The target was a flavodoxin family protein from a Spirochaetaceae bacterium, possibly a single domain of it.

Target sequence: MKTNVVYFSRTGNNGRLARAIARALEDKGHAAELNQLKTTHPNASVIPTVLMSVFKMPARLVDPPVIKDGDLLVLVGPVWASAMCPAIRAFLGTLPDLGGRKVLNIVAGFNPHENVVRDINHKIKTHNSGLIVSDALRLRDVDNPEKMSEYAEGMVKRILA

Starting binder, an 87-residue minibinder: SPIVDRFMSEIDGKTQEQKKERIVELFIENDPELGDPEIGLAVISEMIEKLKAKGDYELAGKLEEAHRILKVLFGDPTLLEEFKKYN

Here is the predicted structure of the unmutated complex.
Amino acid sequence: MKTNVVYFSRTGNNGRLARAIARALEDKGHAAELNQLKTTHPNASVIPTVLMSVFKMPARLVDPPVIKDGDLLVLVGPVWASAMCPAIRAFLGTLPDLGGRKVLNIVAGFNPHENVVRDINHKIKTHNSGLIVSDALRLRDVDNPEKMSEYAEGMVKRILA
Amino acid sequence: SPIVDRFMSEIDGKTQEQKKERIVELFIENDPELGDPEIGLAVISEMIEKLKAKGDYELAGKLEEAHRILKVLFGDPTLLEEFKKYN
């Protein structure tokens, strides 16, 4: 069984989470491929970050990942100013028909809001009839490697159940 | 200011999406100067004023929303630190 793990991480926190999920999948005998979303302006400061969020602007992706055949898609991304991260917005705009595969959608950040989870789930549902397991994760709740691994293992158990 | 005056001349005839992209590019291209909270907020305020004078209330309204969020973030060092750390 093969999984595409697509993530965006500016400060490294979502990258650590994506790697923990990939590791938990591999521990269960599932191949996992990590796909980092890269943007043309990865180090944008606070002001352009807020502007992009308020404008609901997709980022420009550098070498956007092609979603390969697989049984599971994992999406990990931050919340920016109470809205969907611009890199995740851009990736969702390129989604193919997912063929009924399961999706794990984790919105992880400073103050993740359920409306962002819901917005992402709605966009996924236009391309997929498969199960979506989702969560809004406050990154301070997984502020050490043990907590983060435990969280990732729990989410993998849920999507594989 | 010269940056805002140039922006106003550049956006004539452009779509709302093109104007939004140009604003973001200006702040990225002129970092760190426009990344300074005082300077950056003043530039946004001048853009709002000039856009309203030309009747572009939609874009001005979006910039007002961004200005409000930025004032909250820049006015609270603890909040700003958490925003940077977890986003």

Every structure here was computed, and the effect of each change was read from a prediction model's own confidence in the interface; nothing was measured.

The first candidate carried one change, D31E, in the loop after the binder's helix 2. In the parent sequence, D31 only grazed the target's S45. The change was predicted to make the binder bind the target no differently, so D31 was kept. In the model, E31 formed a hydrogen bond to S45. Both side chains are acidic, and the longer one probably just reached the serine more easily, a polar contact that seemed to add little.

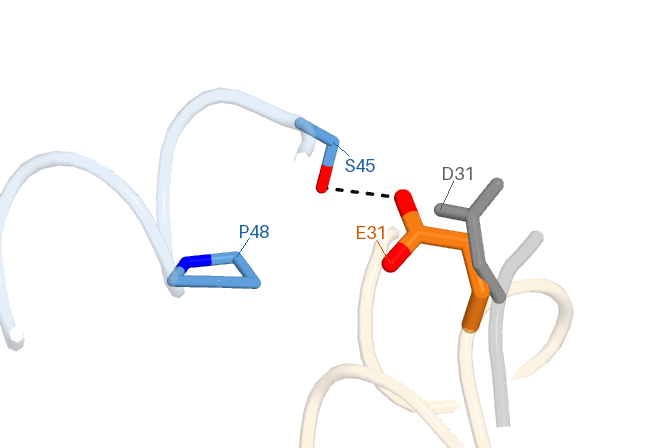
Close-up of D31E, with the old side chain in gray, the new one in orange and the target's S45 and P48 in blue. Only one of the repeated predictions is pictured each time, with dashes for its possible hydrogen bonds; the discussion ignores those that don't recur across predictions.

The next candidate paired L73I with F74V, neighbors on the binder's helix 4. L73 had slight contact with the target's V46 and V50, while F74 lay against V46 and I47. This variant was predicted to bind about as tightly as the running best, and neither change was carried forward. I73 kept the same light touch, but V74 lost steady contact with the target. Valine is much smaller than phenylalanine, which probably explains the lost contact; the flat outcome suggests that this contact was not critical.

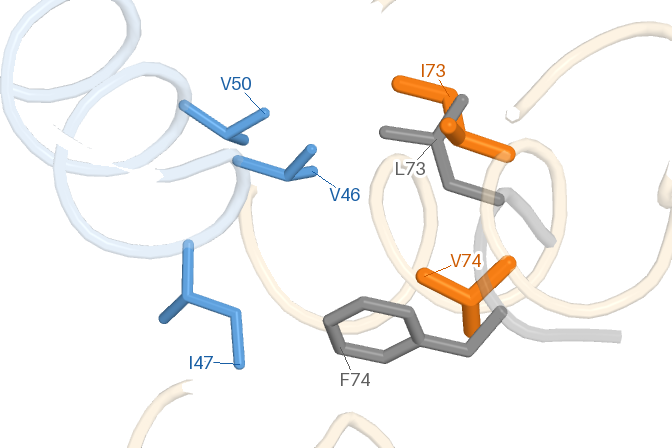
Close-up of L73I and F74V beside the target's V46, I47 and V50.

V24A and F74N came together. V24, on the binder's helix 2, touched the target's M52, F55 and M57; F74 again covered V46 and I47. The pair was computed to be an affinity-neutral change, and the parent sequence stood. A24 kept only M57, and N74 had no steady contact. Elsewhere, the binder's D31 gained a hydrogen bond to S45, and the backbone of its N87 gained one to W80. Those new polar contacts may have offset the lost greasy ones, though the pairing leaves each change's share unknown.

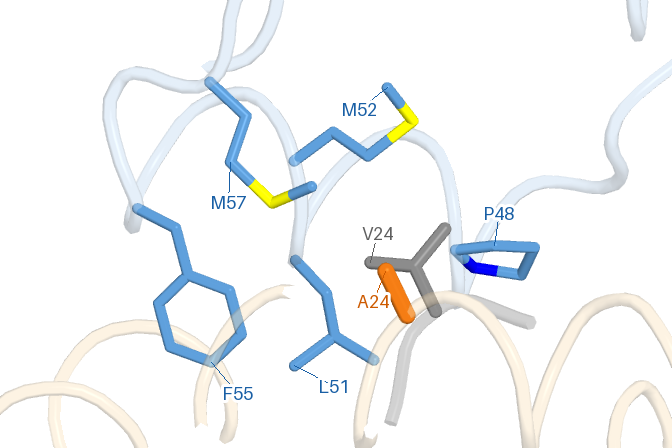
Close-up of V24A beside the target's P48, L51, M52, F55 and M57.

I28M, on the binder's helix 2, was then joined with D36F in the loop beyond it. I28 sat against the target's H41 and P48, and D36 was only marginally near I47. The prediction was that the binder would bind the target no differently, and the parent sequence was retained. M28 met the same two residues, F36 stayed marginal, and the binder's I23 lost its contact with L51. Methionine is as greasy as isoleucine, which fits the preserved contacts at position 28.

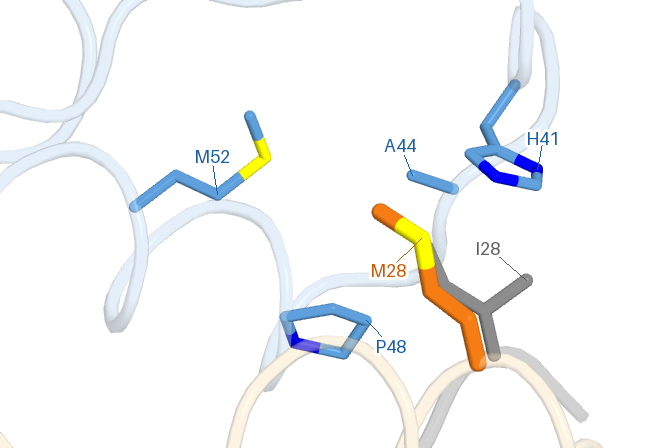
Close-up of I28M beside the target's H41, A44, P48 and M52.

F83I was tested alone, on the binder's helix 5 near the end of the chain. F83 had rested on the target's V46. This variant was predicted to bind the target more tightly than the running best, a plain improvement, and I83 became part of the parent sequence. The new side chain met the target's F110 instead of V46. The binder's I69 also picked up A81, while its K84 let go of V46. A likely reason is size: isoleucine stays hydrophobic but is less bulky than phenylalanine, and may have settled better here.

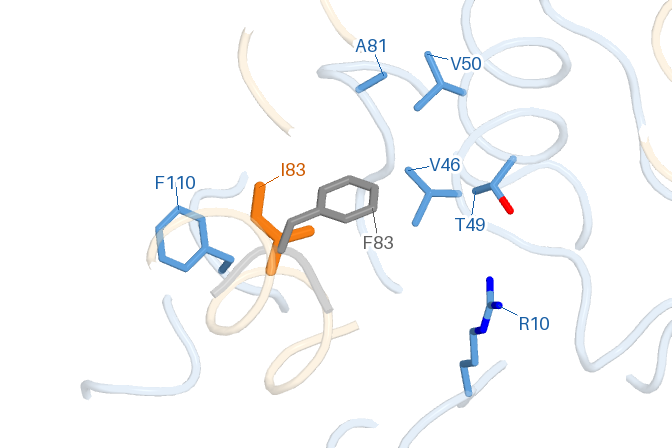
Close-up of F83I beside the target's R10, V46, T49, V50, A81 and F110.

The following candidate had the single change L63R, on the binder's helix 4, where L63 lay against the target's F55. It was computed to be an affinity-reducing change, and L63 was kept. R63 still touched F55, but the binder's I69 lost its contact with A81. Leucine is greasy and arginine is charged, so the likely cost was placing a charge where a hydrophobic side chain had met an aromatic ring.

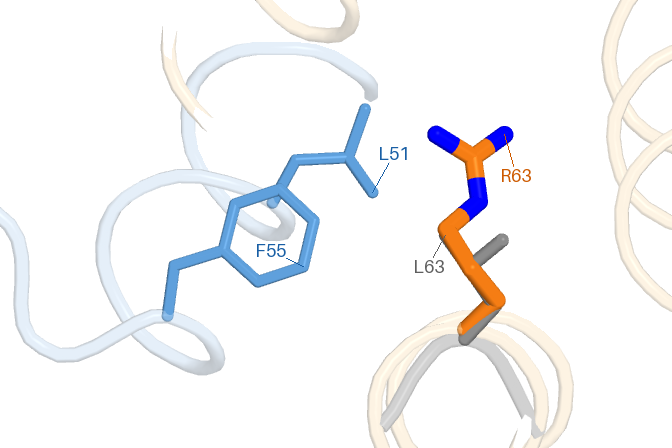
Close-up of L63R beside the target's L51 and F55.

F27W and L79Y were combined next. F27, on the binder's helix 2, covered the target's I47, P48 and L51; L79, on helix 5, met F110. Together they were predicted to make the binder bind the target worse, and the parent sequence was unchanged. W27 and Y79 held all the contacts of the residues they replaced. The losses lay elsewhere in the binder: I28 left P48, I69 left A81 and L80 left V46. Both new side chains are larger, so crowding is a reasonable guess, but the pair does not show which one was responsible.

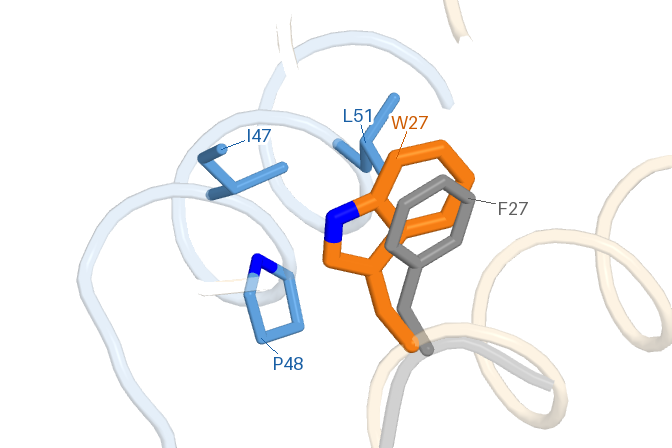
Close-up of F27W beside the target's I47, P48 and L51.

Position 27 came up again as F27Y, this time with E65D on the binder's helix 4. F27 still covered I47, P48 and L51, and E65 lay along the target's V54. This variant was predicted to bind about as tightly as the running best, and neither change was kept. Y27 met the same three residues, while D65 had only a faint contact with V54. Tyrosine is an aromatic ring close in size to phenylalanine, which probably explains why the contacts held.

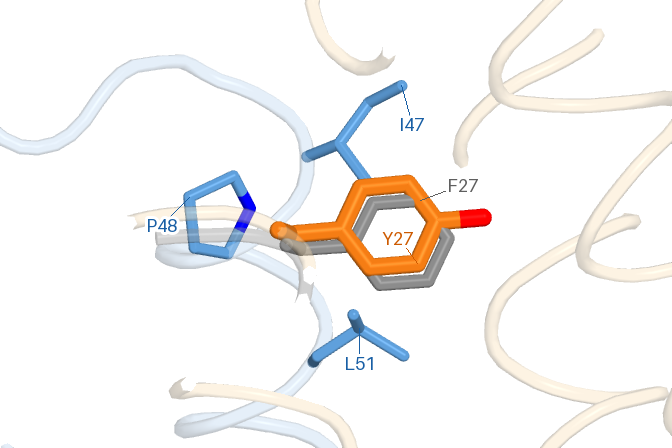
Close-up of F27Y beside the target's I47, P48 and L51.

K20Q was made alone, early in the binder's helix 2, where K20 lay against the target's F55. It was computed to be an affinity-neutral change, and K20 remained. Q20 kept the contact with F55, although the binder's K62 lost V54. Glutamine is polar but uncharged, so a positive charge at position 20 appeared unnecessary.

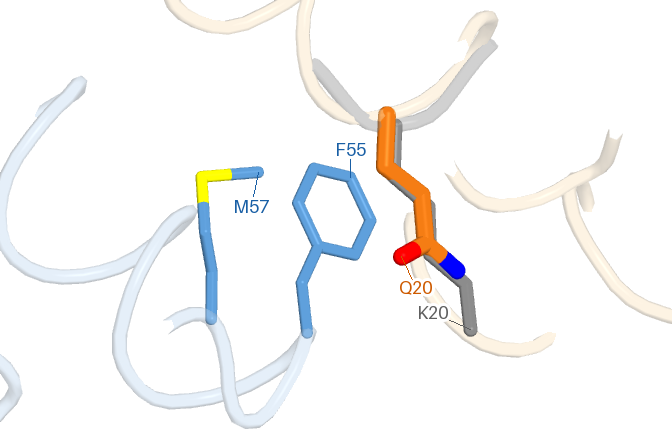
Close-up of K20Q beside the target's F55 and M57.

K20R was then paired with N87S, at the very end of the binder. K20 touched F55; N87 lay against the target's W80 and shared a backbone-to-backbone hydrogen bond with R10. The prediction was that the binder would bind the target no differently, and both old residues stayed. R20 kept F55. S87 kept W80 and the R10 bond, and added a backbone-to-backbone bond with T11. Arginine preserves lysine's charge, and the bonds at position 87 ran through the backbone, so neither swap removed much.

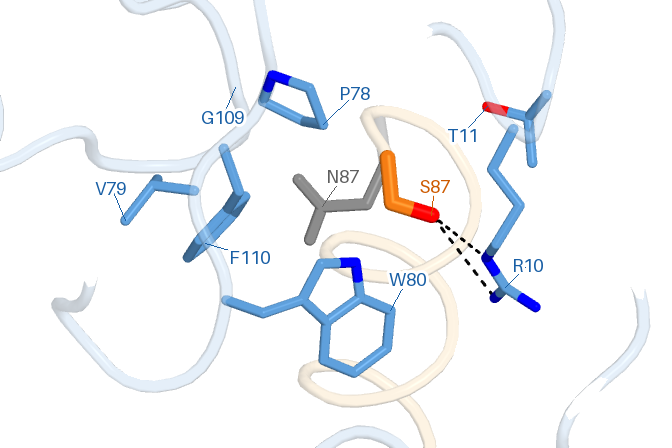
Close-up of N87S beside the target's R10, T11, P78, V79, W80, G109 and F110.

K20Q returned with K62S, on the binder's helix 4. K20 touched F55, and K62 reached both V54 and F55. This variant was predicted to bind about as tightly as the running best, so the parent sequence carried on. Q20 and S62 both kept F55, but S62 no longer reached V54, and the binder's I69 lost A81. Serine is far shorter than lysine, which probably accounts for the missing V54 contact.

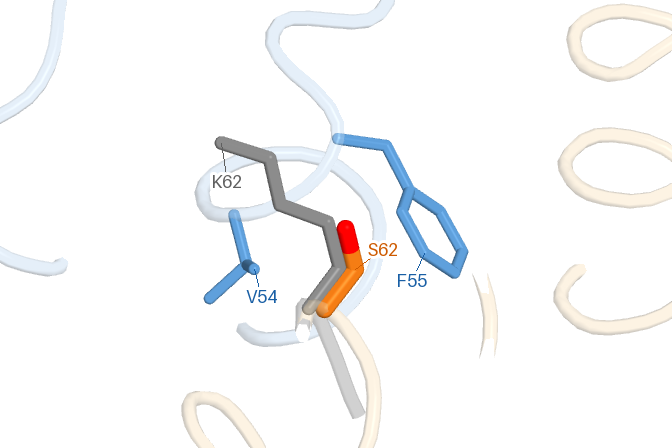
Close-up of K62S beside the target's V54 and F55.

G35V, in the loop after the binder's helix 2, came with F74Y on helix 4. G35 was only faintly in touch with the target's S45 and I47, and F74 covered V46 and I47. The pair was computed to be affinity-neutral and was not carried forward. V35 stayed faintly near S45 alone, Y74 kept both of its partners, and the binder's I23 lost L51. Tyrosine retains the aromatic ring, in keeping with the unchanged contacts at position 74.

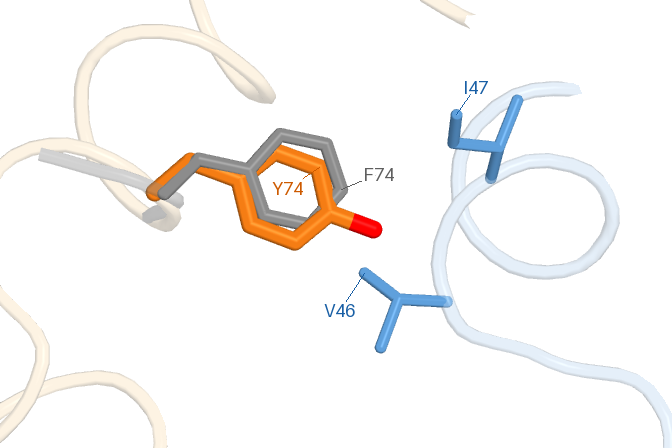
Close-up of F74Y beside the target's V46 and I47.

I28L was joined with N87S. I28 sat against H41 and P48, while N87 had W80 and the backbone bond with R10. Together they were predicted to make the binder bind the target better, again a plain gain, and both entered the parent sequence alongside I83. L28 met the same H41 and P48. S87 kept its earlier contacts, and its backbone gained a hydrogen bond to T11. The side chain of the binder's D31 also bonded to the backbone of S45, while K62 lost V54. The added hydrogen bonds may have helped, but N87S had shown no gain beside K20R, and I28L was never tried alone, so the credit stays shared.

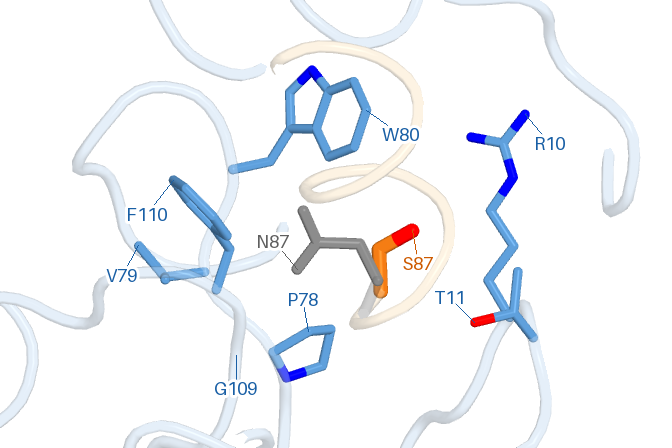
Close-up of N87S beside the target's R10, T11, P78, V79, W80, G109 and F110.

K20Q appeared once more, now with E65K. K20 touched F55 and E65 touched V54. This variant was predicted to bind about as tightly as the running best, and neither change was adopted. Q20 and K65 kept those same partners. Reversing the charge at position 65 seemed to matter little, plausibly because its neighbor there, V54, is uncharged.

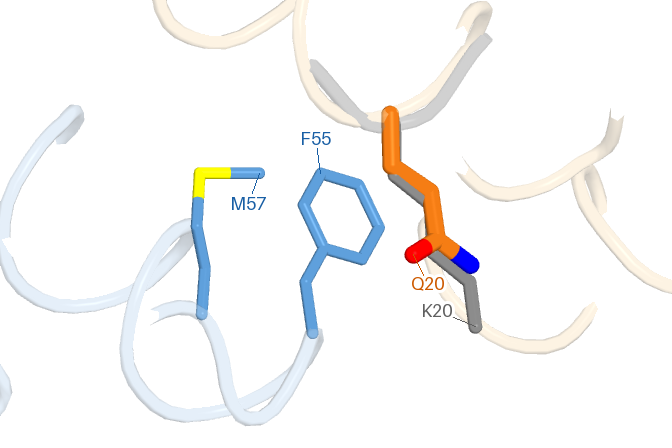
Close-up of K20Q beside the target's F55 and M57.

F7L fell on the binder's helix 1, where F7 had no steady contact with the target. It was computed to be an affinity-neutral change, and F7 was kept. L7 made no contact either, though the binder's K62 regained V54. A swap of one hydrophobic residue for another, away from the interface, would be expected to have little effect.

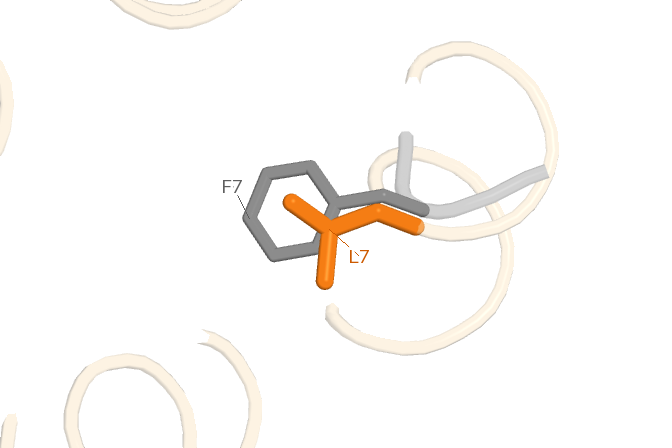
Close-up of F7L, with no target residue close enough to be drawn.

G35Y was combined with Y86L, near the end of the binder's helix 5. G35 was faintly near S45 and I47, whereas Y86 touched the target's G109, F110, L139 and R140. Together they were predicted to make the binder bind the target far worse, and the parent sequence stood. Y35 now lay against S45 and the binder's K62 gained V54, but L86 had no steady contact and the binder's L80 lost V46. Losing the large aromatic side chain at position 86 is the likeliest cause, though Y35 cannot be cleared.

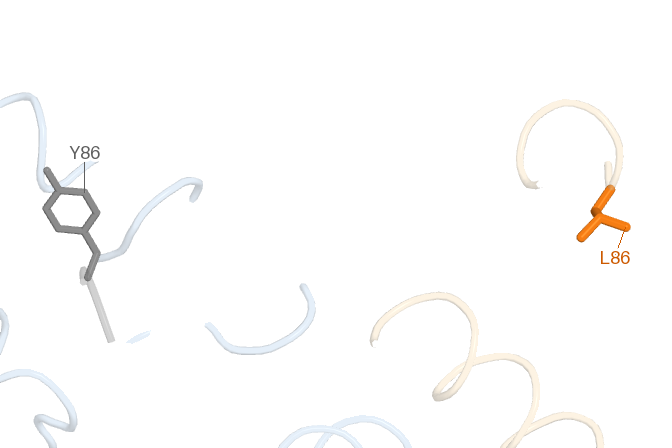
Close-up of Y86L, with the old binder laid onto the new pose and no target residue close enough to be drawn.

The best design therefore carried I28L, F83I and N87S, and was predicted to be far better than the starting binder.

Final binder sequence: SPIVDRFMSEIDGKTQEQKKERIVELFLENDPELGDPEIGLAVISEMIEKLKAKGDYELAGKLEEAHRILKVLFGDPTLLEEIKKYS

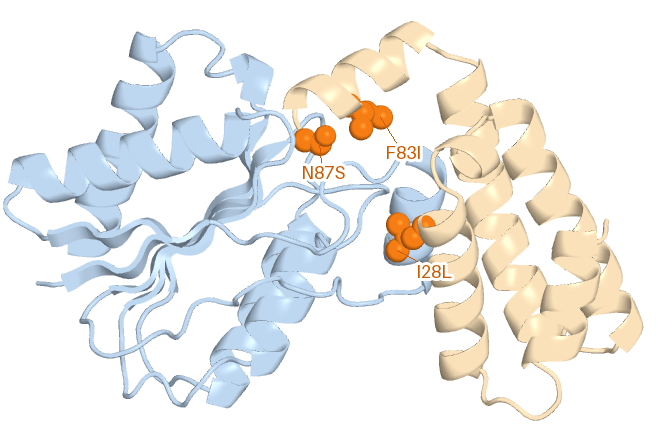
The whole final complex, with the target in pale blue, the binder in pale orange and the side chains that differ from the start as orange spheres.

The predictions favor a binder that covers this target's greasy surface, from V46 to F55, with hydrophobic side chains on helices 2 and 4. Position 63 wants to stay hydrophobic, since arginine alone was predicted to hurt. Position 27 accepted phenylalanine or tyrosine; tryptophan is best avoided, with the caution that it was tried only beside L79Y. Position 28 suits a medium-sized greasy residue, with leucine in the best design.

At the other end, the predictions favor isoleucine over phenylalanine at position 83, the clearest single gain. Y86 appears to be an anchor against G109, F110, L139 and R140, and replacing it with a smaller, non-aromatic residue looks risky, although that test also included G35Y. Serine at position 87 fits well, with its backbone bonded to R10 and T11, but its own share of the gain is unproven.

Other positions looked forgiving. Position 20 took glutamine without a predicted penalty, and position 74 tolerated even the loss of its contacts, though only in paired tests. Changes there, or at positions 31 and 65, are not where the predictions suggest looking for large gains.